Engineer: The target is a SURP motif domain-containing protein from Bilateria, possibly just one domain of it: MPSIDVIQTPIEDGKLTTEEVPTTKPSIGIIYPPPEVRNIVDKTASFVARNGPEFENRIRQNEVNNPKFNFLQPTDAYHGYYQHKVEEFKQGRGTL

The starting binder is a nanobody: EVQLVESGGGLVQAGGSLRLSCVASGIIHKYNIKAWYRQPPGNERDWVATIVGTFGVYADSVKGRFTVSRDNAKNTLYLQMNSLEPEDTATYYCWDLFTDIWGQGTLVTVSS

Where do they meet?

Analyst: On a mostly helical target surface, where Phe47, Phe55, Ile59 and the loop residue Phe69 lie among polar side chains. All three binder CDR loops take part, along with framework Trp47. Numbering is sequential along each chain, not an antibody scheme. Every structure and binding effect here is predicted rather than measured.

Engineer: With the start as the baseline, what does arginine in place of Asn32 do in CDR1?

Analyst: Predicted binding is weaker. Asn32 hydrogen-bonds to target Glu63 and the backbone of Asn62, whereas the mutant cannot be placed reliably. Arginine may be too long to reproduce those bonds.

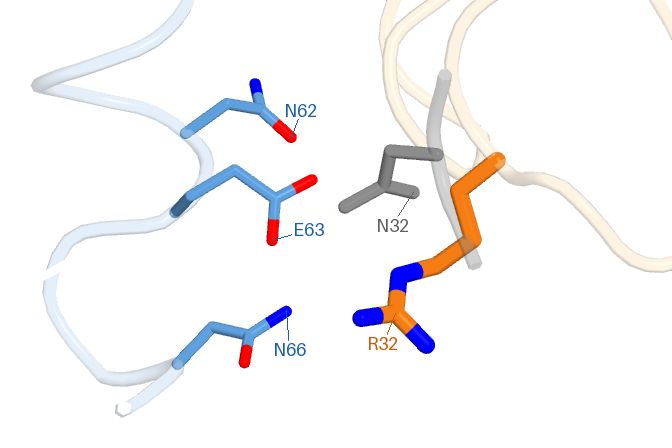
Arginine (orange) in place of binder Asn32 (gray), with target Asn62, Glu63 and Asn66 (blue). Only one of the repeated predictions is pictured each time, with dashes for its possible hydrogen bonds; the text goes by what most predictions agree on, which may be fewer bonds.

Engineer: And glutamate in place of the binder's Phe55, in CDR2?

Analyst: Predicted affinity falls. The original ring rests against target Phe55 and Arg58; with glutamate, the binding arrangement is uncertain. A charged group is probably a poor substitute for that aromatic surface.

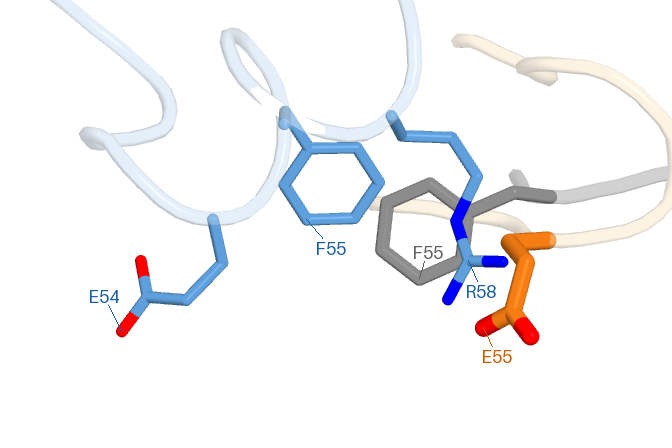
Glutamate in place of binder Phe55, with target Glu54, Phe55 and Arg58.

Engineer: What about tyrosine in place of Asn32?

Analyst: Computed binding goes down, and no dependable pose emerges. Like arginine, tyrosine may be too large to take over asparagine's hydrogen bonds.

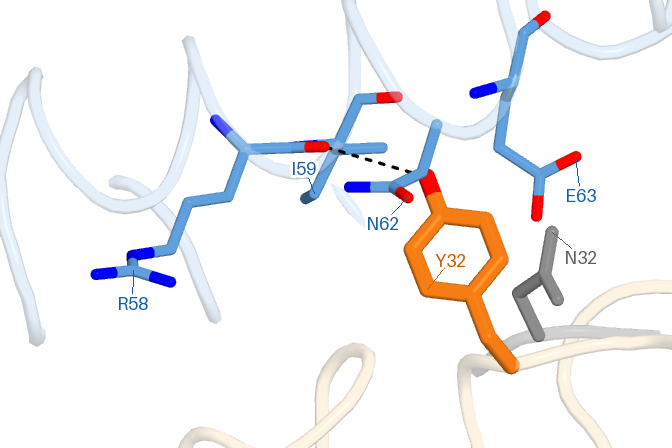
Tyrosine in place of binder Asn32, with target Arg58, Ile59, Asn62 and Glu63.

Engineer: Arginine in place of Gly53, in CDR2?

Analyst: Predicted binding is reduced. Glycine only grazes target Asn62, and the mutant's position is unresolved. There may be too little room for a long, charged side chain.

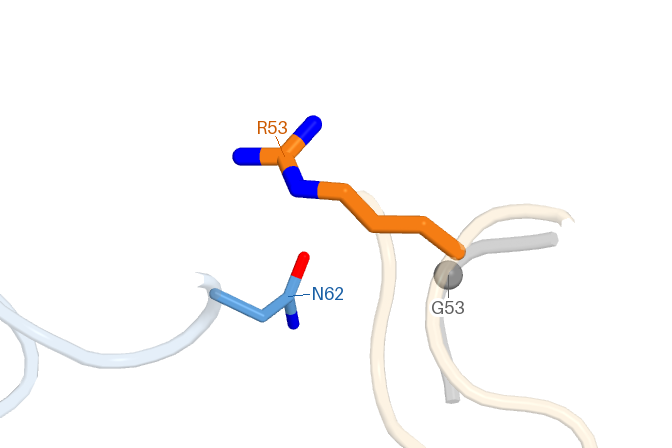
Arginine in place of binder Gly53, with target Asn62.

Engineer: How does histidine in place of Ile33 fare in CDR1?

Analyst: It scores below the baseline. Isoleucine nestles against target Ile59, Glu63 and Phe69, a largely hydrophobic patch that probably suits a polar ring less well. Histidine's own contacts are uncertain.

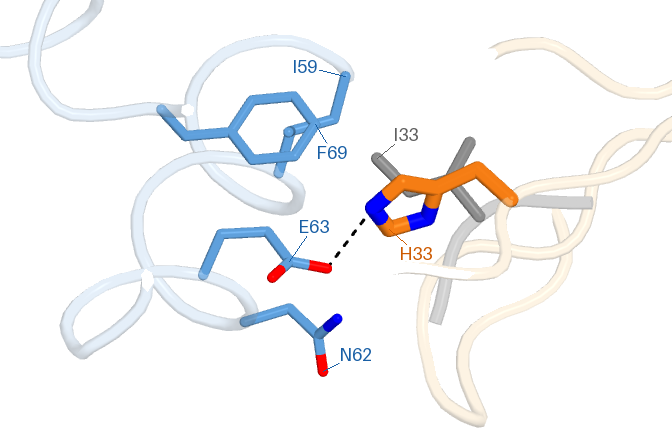
Histidine in place of binder Ile33, with target Ile59, Asn62, Glu63 and Phe69.

Engineer: Alanine in place of the binder's Phe55?

Analyst: Predicted affinity falls, with no trustworthy model of the complex. A methyl group presumably cannot cover target Phe55 and Arg58 as the ring does.

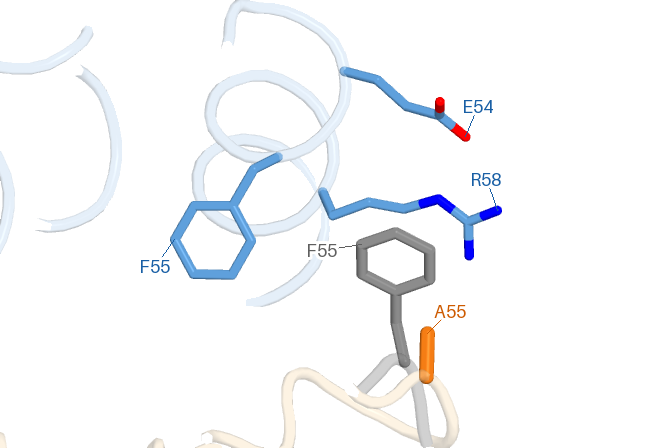
Alanine in place of binder Phe55, overlaid on the baseline's pose, with target Glu54, Phe55 and Arg58.

Engineer: Valine in place of Ile33?

Analyst: Predicted binding is weaker, and the mutant has no clear placement. Valine is still hydrophobic but one carbon smaller, which suggests that reaching target Ile59 and Phe69 takes isoleucine's length.

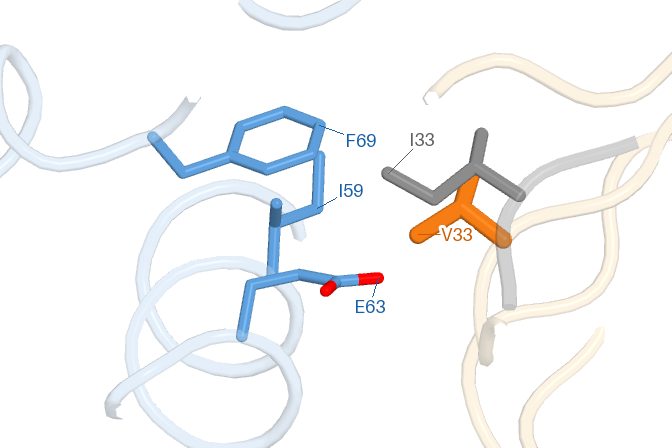
Valine in place of binder Ile33, with target Ile59, Glu63 and Phe69.

Engineer: Tyrosine in place of the binder's Phe55?

Analyst: Predicted binding is stronger, and this mutant becomes the baseline. Tyrosine keeps the contacts with target Phe55 and Arg58 and also reaches Glu54. The ring likely preserves the packing while its hydroxyl suits the polar surroundings.

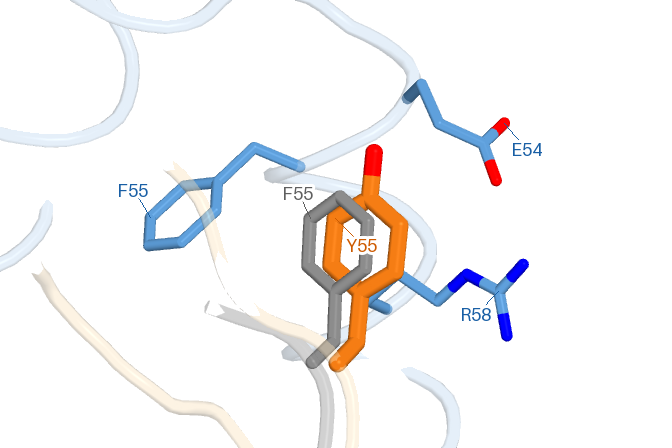
Tyrosine in place of binder Phe55, with target Glu54, Phe55 and Arg58.

Engineer: In CDR3, what comes of phenylalanine in place of Leu97?

Analyst: Predicted affinity rises, so the edit joins Tyr55 in the baseline. Leucine touches target Lys43, Phe47 and Phe69. Phenylalanine retains these, adds Ile40 and Thr44, and makes a backbone hydrogen bond to Lys43. The larger ring seems to fill this partly aromatic patch more fully, although binder Asn32 stops packing against target Asn62.

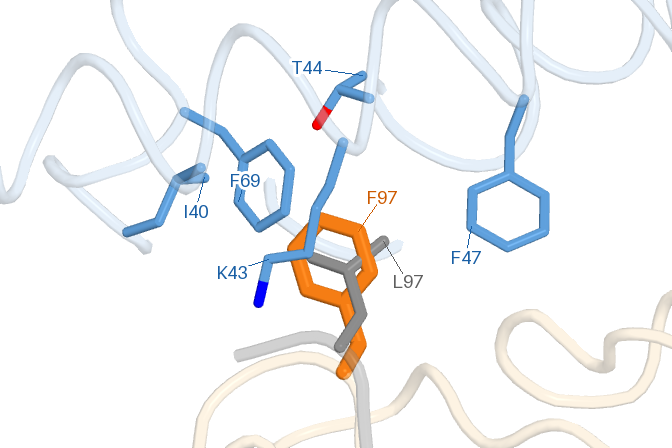
Phenylalanine in place of binder Leu97, with target Ile40, Lys43, Thr44, Phe47 and Phe69.

Engineer: Isoleucine in place of Val57, in CDR2?

Analyst: Computed binding goes down. Both side chains lie against target Asn51 and Phe55, so the contacts do not explain the drop.

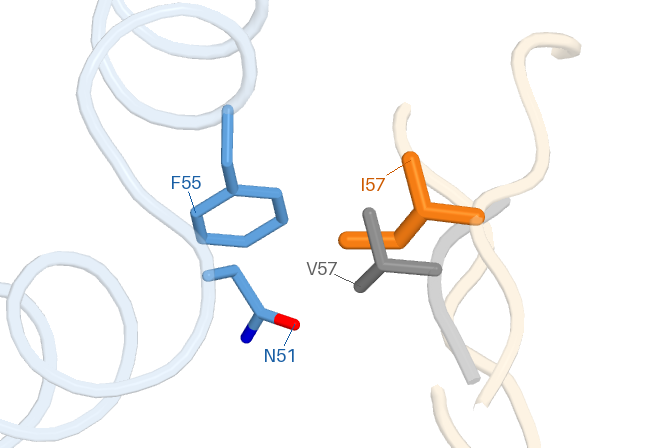
Isoleucine in place of binder Val57, with target Asn51 and Phe55.

Engineer: And glutamate in place of Phe97?

Analyst: Predicted binding is far weaker, and no convincing pose remains. The edit removes the ring that meets target Ile40, Phe47 and Phe69, and burying a charge there would probably be costly, even with Lys43 nearby.

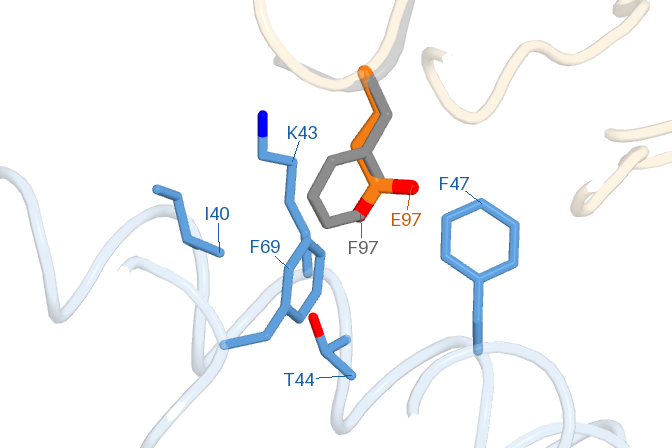
Glutamate in place of binder Phe97, overlaid on the baseline's pose, with target Ile40, Lys43, Thr44, Phe47 and Phe69.

Engineer: Next door in CDR3, leucine in place of Phe98?

Analyst: Predicted binding is improved, and the edit is carried forward with Tyr55 and Phe97. In the outgoing baseline, Phe98 touches only target Phe69; leucine meets Ile40 and Lys68 as well. Its smaller, branched shape may fit more easily beside binder Phe97. Binder Asn32 also regains its packing against target Asn62.

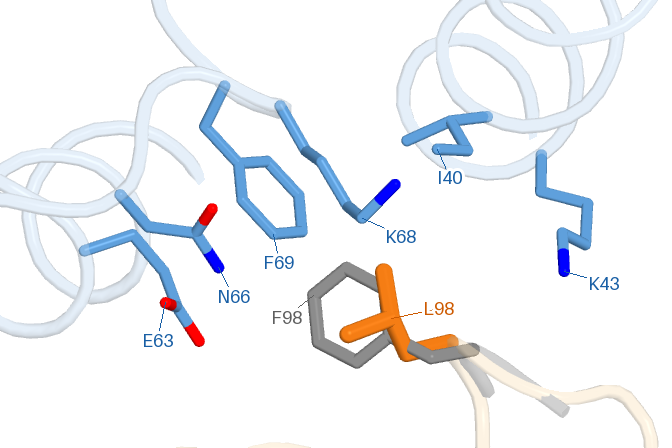
Leucine in place of binder Phe98, with target Ile40, Lys43, Glu63, Asn66, Lys68 and Phe69.

Engineer: What about tyrosine in place of Ile33?

Analyst: Predicted affinity falls sharply. Isoleucine sits against target Ile59 and Phe69, while the mutant's placement is doubtful. Together with histidine and valine, this suggests a hydrophobic space closely matched to isoleucine.

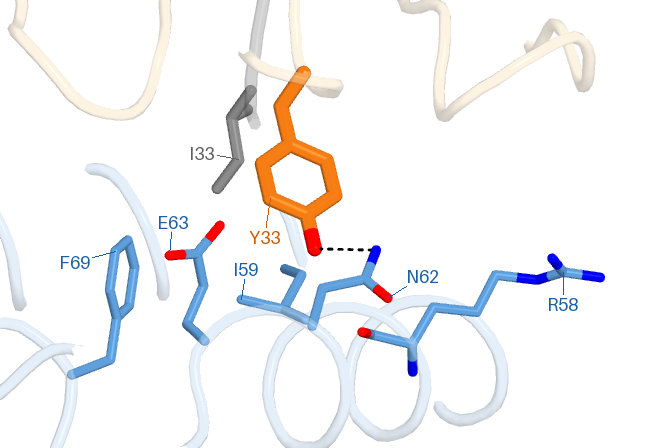
Tyrosine in place of binder Ile33, with target Arg58, Ile59, Asn62, Glu63 and Phe69.

Engineer: Methionine in place of Val52, in CDR2?

Analyst: That mutant scores far below the baseline. Methionine keeps valine's contacts with target Phe55, Arg58 and Ile59 but loses Asn62. Binder Asn32 also loses its hydrogen bond to the target backbone and its packing against Asn62 and Glu63. The longer side chain may push CDR1 away from that helix.

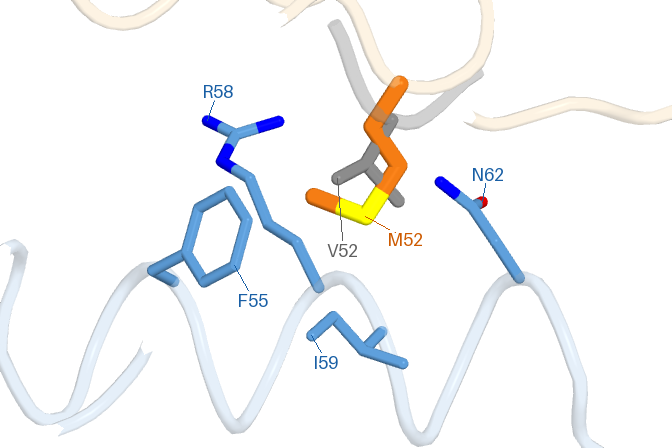
Methionine in place of binder Val52, with target Phe55, Arg58, Ile59 and Asn62.

Engineer: Glutamine in place of Tyr55?

Analyst: Predicted binding is reduced. Of tyrosine's target partners, Glu54, Phe55 and Arg58, glutamine keeps only Arg58. Binder Val57 loses touch with target Asn51, though binder Asp100 gains packing against target Lys43. As with glutamate and alanine, the missing ring is the likely cause.

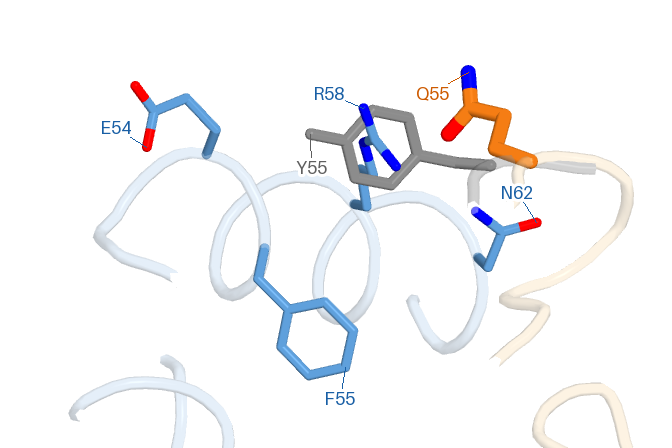
Glutamine in place of binder Tyr55, with target Glu54, Phe55, Arg58 and Asn62.

Engineer: How about serine in place of Gly53?

Analyst: Predicted binding is essentially unchanged, so the baseline keeps glycine. Either residue just brushes target Asn62, although with serine, binder Asn32 no longer packs against target Asn62 and Glu63. A small side chain seems tolerable where arginine is not.

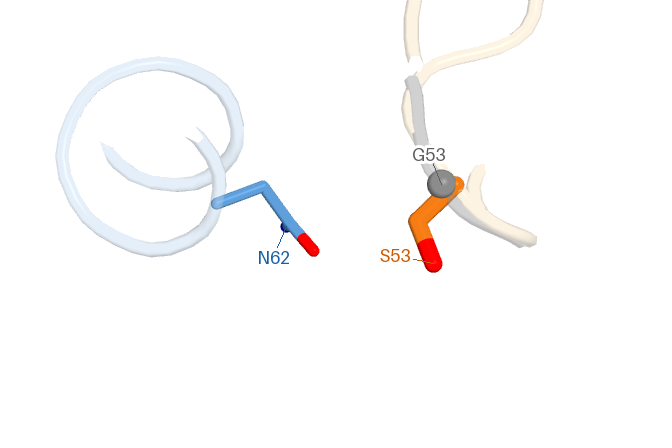
Serine in place of binder Gly53, with target Asn62.

Engineer: Glutamine in place of Thr50, in CDR2?

Analyst: Computed binding goes down. Threonine touches target Phe55, and glutamine adds Phe47, so lost contact is not the explanation. Holding a polar amide against those rings may cost more than it returns.

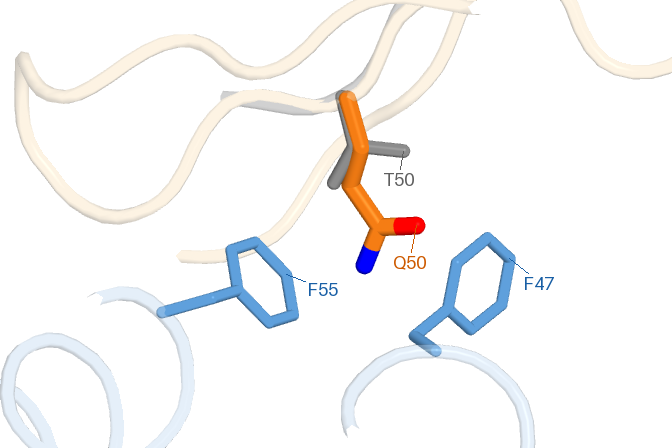
Glutamine in place of binder Thr50, with target Phe47 and Phe55.

Engineer: Threonine in place of Val57?

Analyst: It scores about level with the baseline, which keeps valine. The similarly shaped threonine still meets target Asn51 and Phe55 and adds a hydrogen bond to Asn51. Elsewhere, target Phe47 gains binder Thr50 as a partner but loses Trp47, and binder Asp100 loses a hydrogen bond to target Asn39. These changes may cancel out.

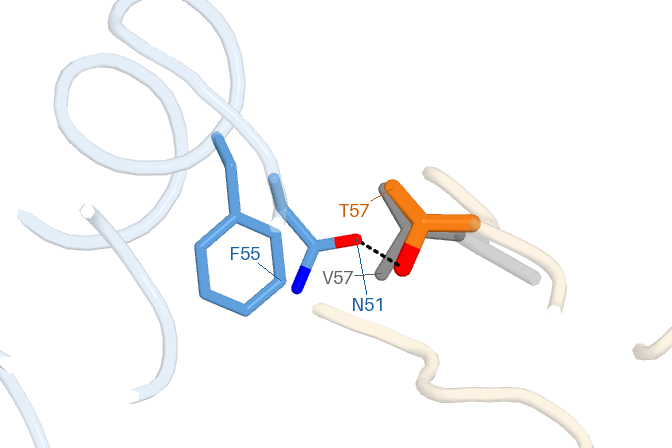
Threonine in place of binder Val57, with target Asn51 and Phe55.

Engineer: Which design ranks highest overall?

Analyst: The one combining Tyr55, Phe97 and Leu98. Its predicted binding is far stronger than the start's, and its interface is modelled with confidence: EVQLVESGGGLVQAGGSLRLSCVASGIIHKYNIKAWYRQPPGNERDWVATIVGTYGVYADSVKGRFTVSRDNAKNTLYLQMNSLEPEDTATYYCWDFLTDIWGQGTLVTVSS

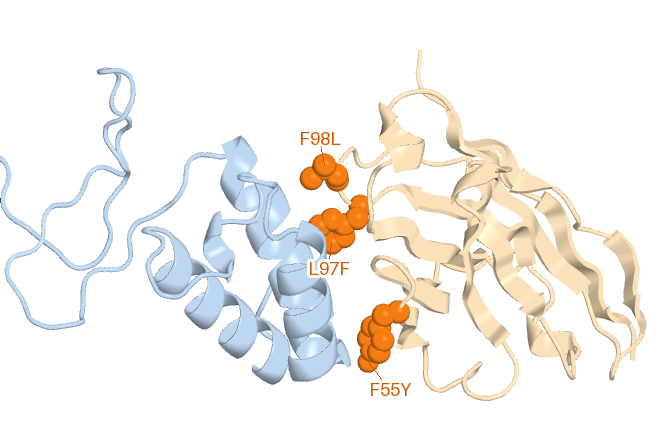
The final complex, with the target pale blue, the binder pale orange and its edited Tyr55, Phe97 and Leu98 as orange spheres.

Engineer: So what does this target want from a binder?

Analyst: The predictions favor closely fitted hydrophobic side chains, flanked by polar bonds. On the binder, that means an aromatic ring at 55, preferably tyrosine, against target Glu54, Phe55 and Arg58. It also means phenylalanine at 97 against target Phe47 and Phe69, leucine at 98 toward target Ile40, and isoleucine at 33 against target Ile59 and Phe69.

They also favor keeping Asn32 for its hydrogen bonds, with compact residues in CDR2: threonine at 50, valine at 52, glycine or serine at 53, and valine or threonine at 57. Binder Trp47 and Trp95 cover target Phe47, and binder Asp100 forms a salt bridge with target Lys43, though no mutant tests these three.

The largest predicted losses come from glutamate at 97, tyrosine at 33 and methionine at 52. The predictions also argue against removing the ring at 55, shortening Ile33, or adding much bulk at 32, 50, 53 or 57.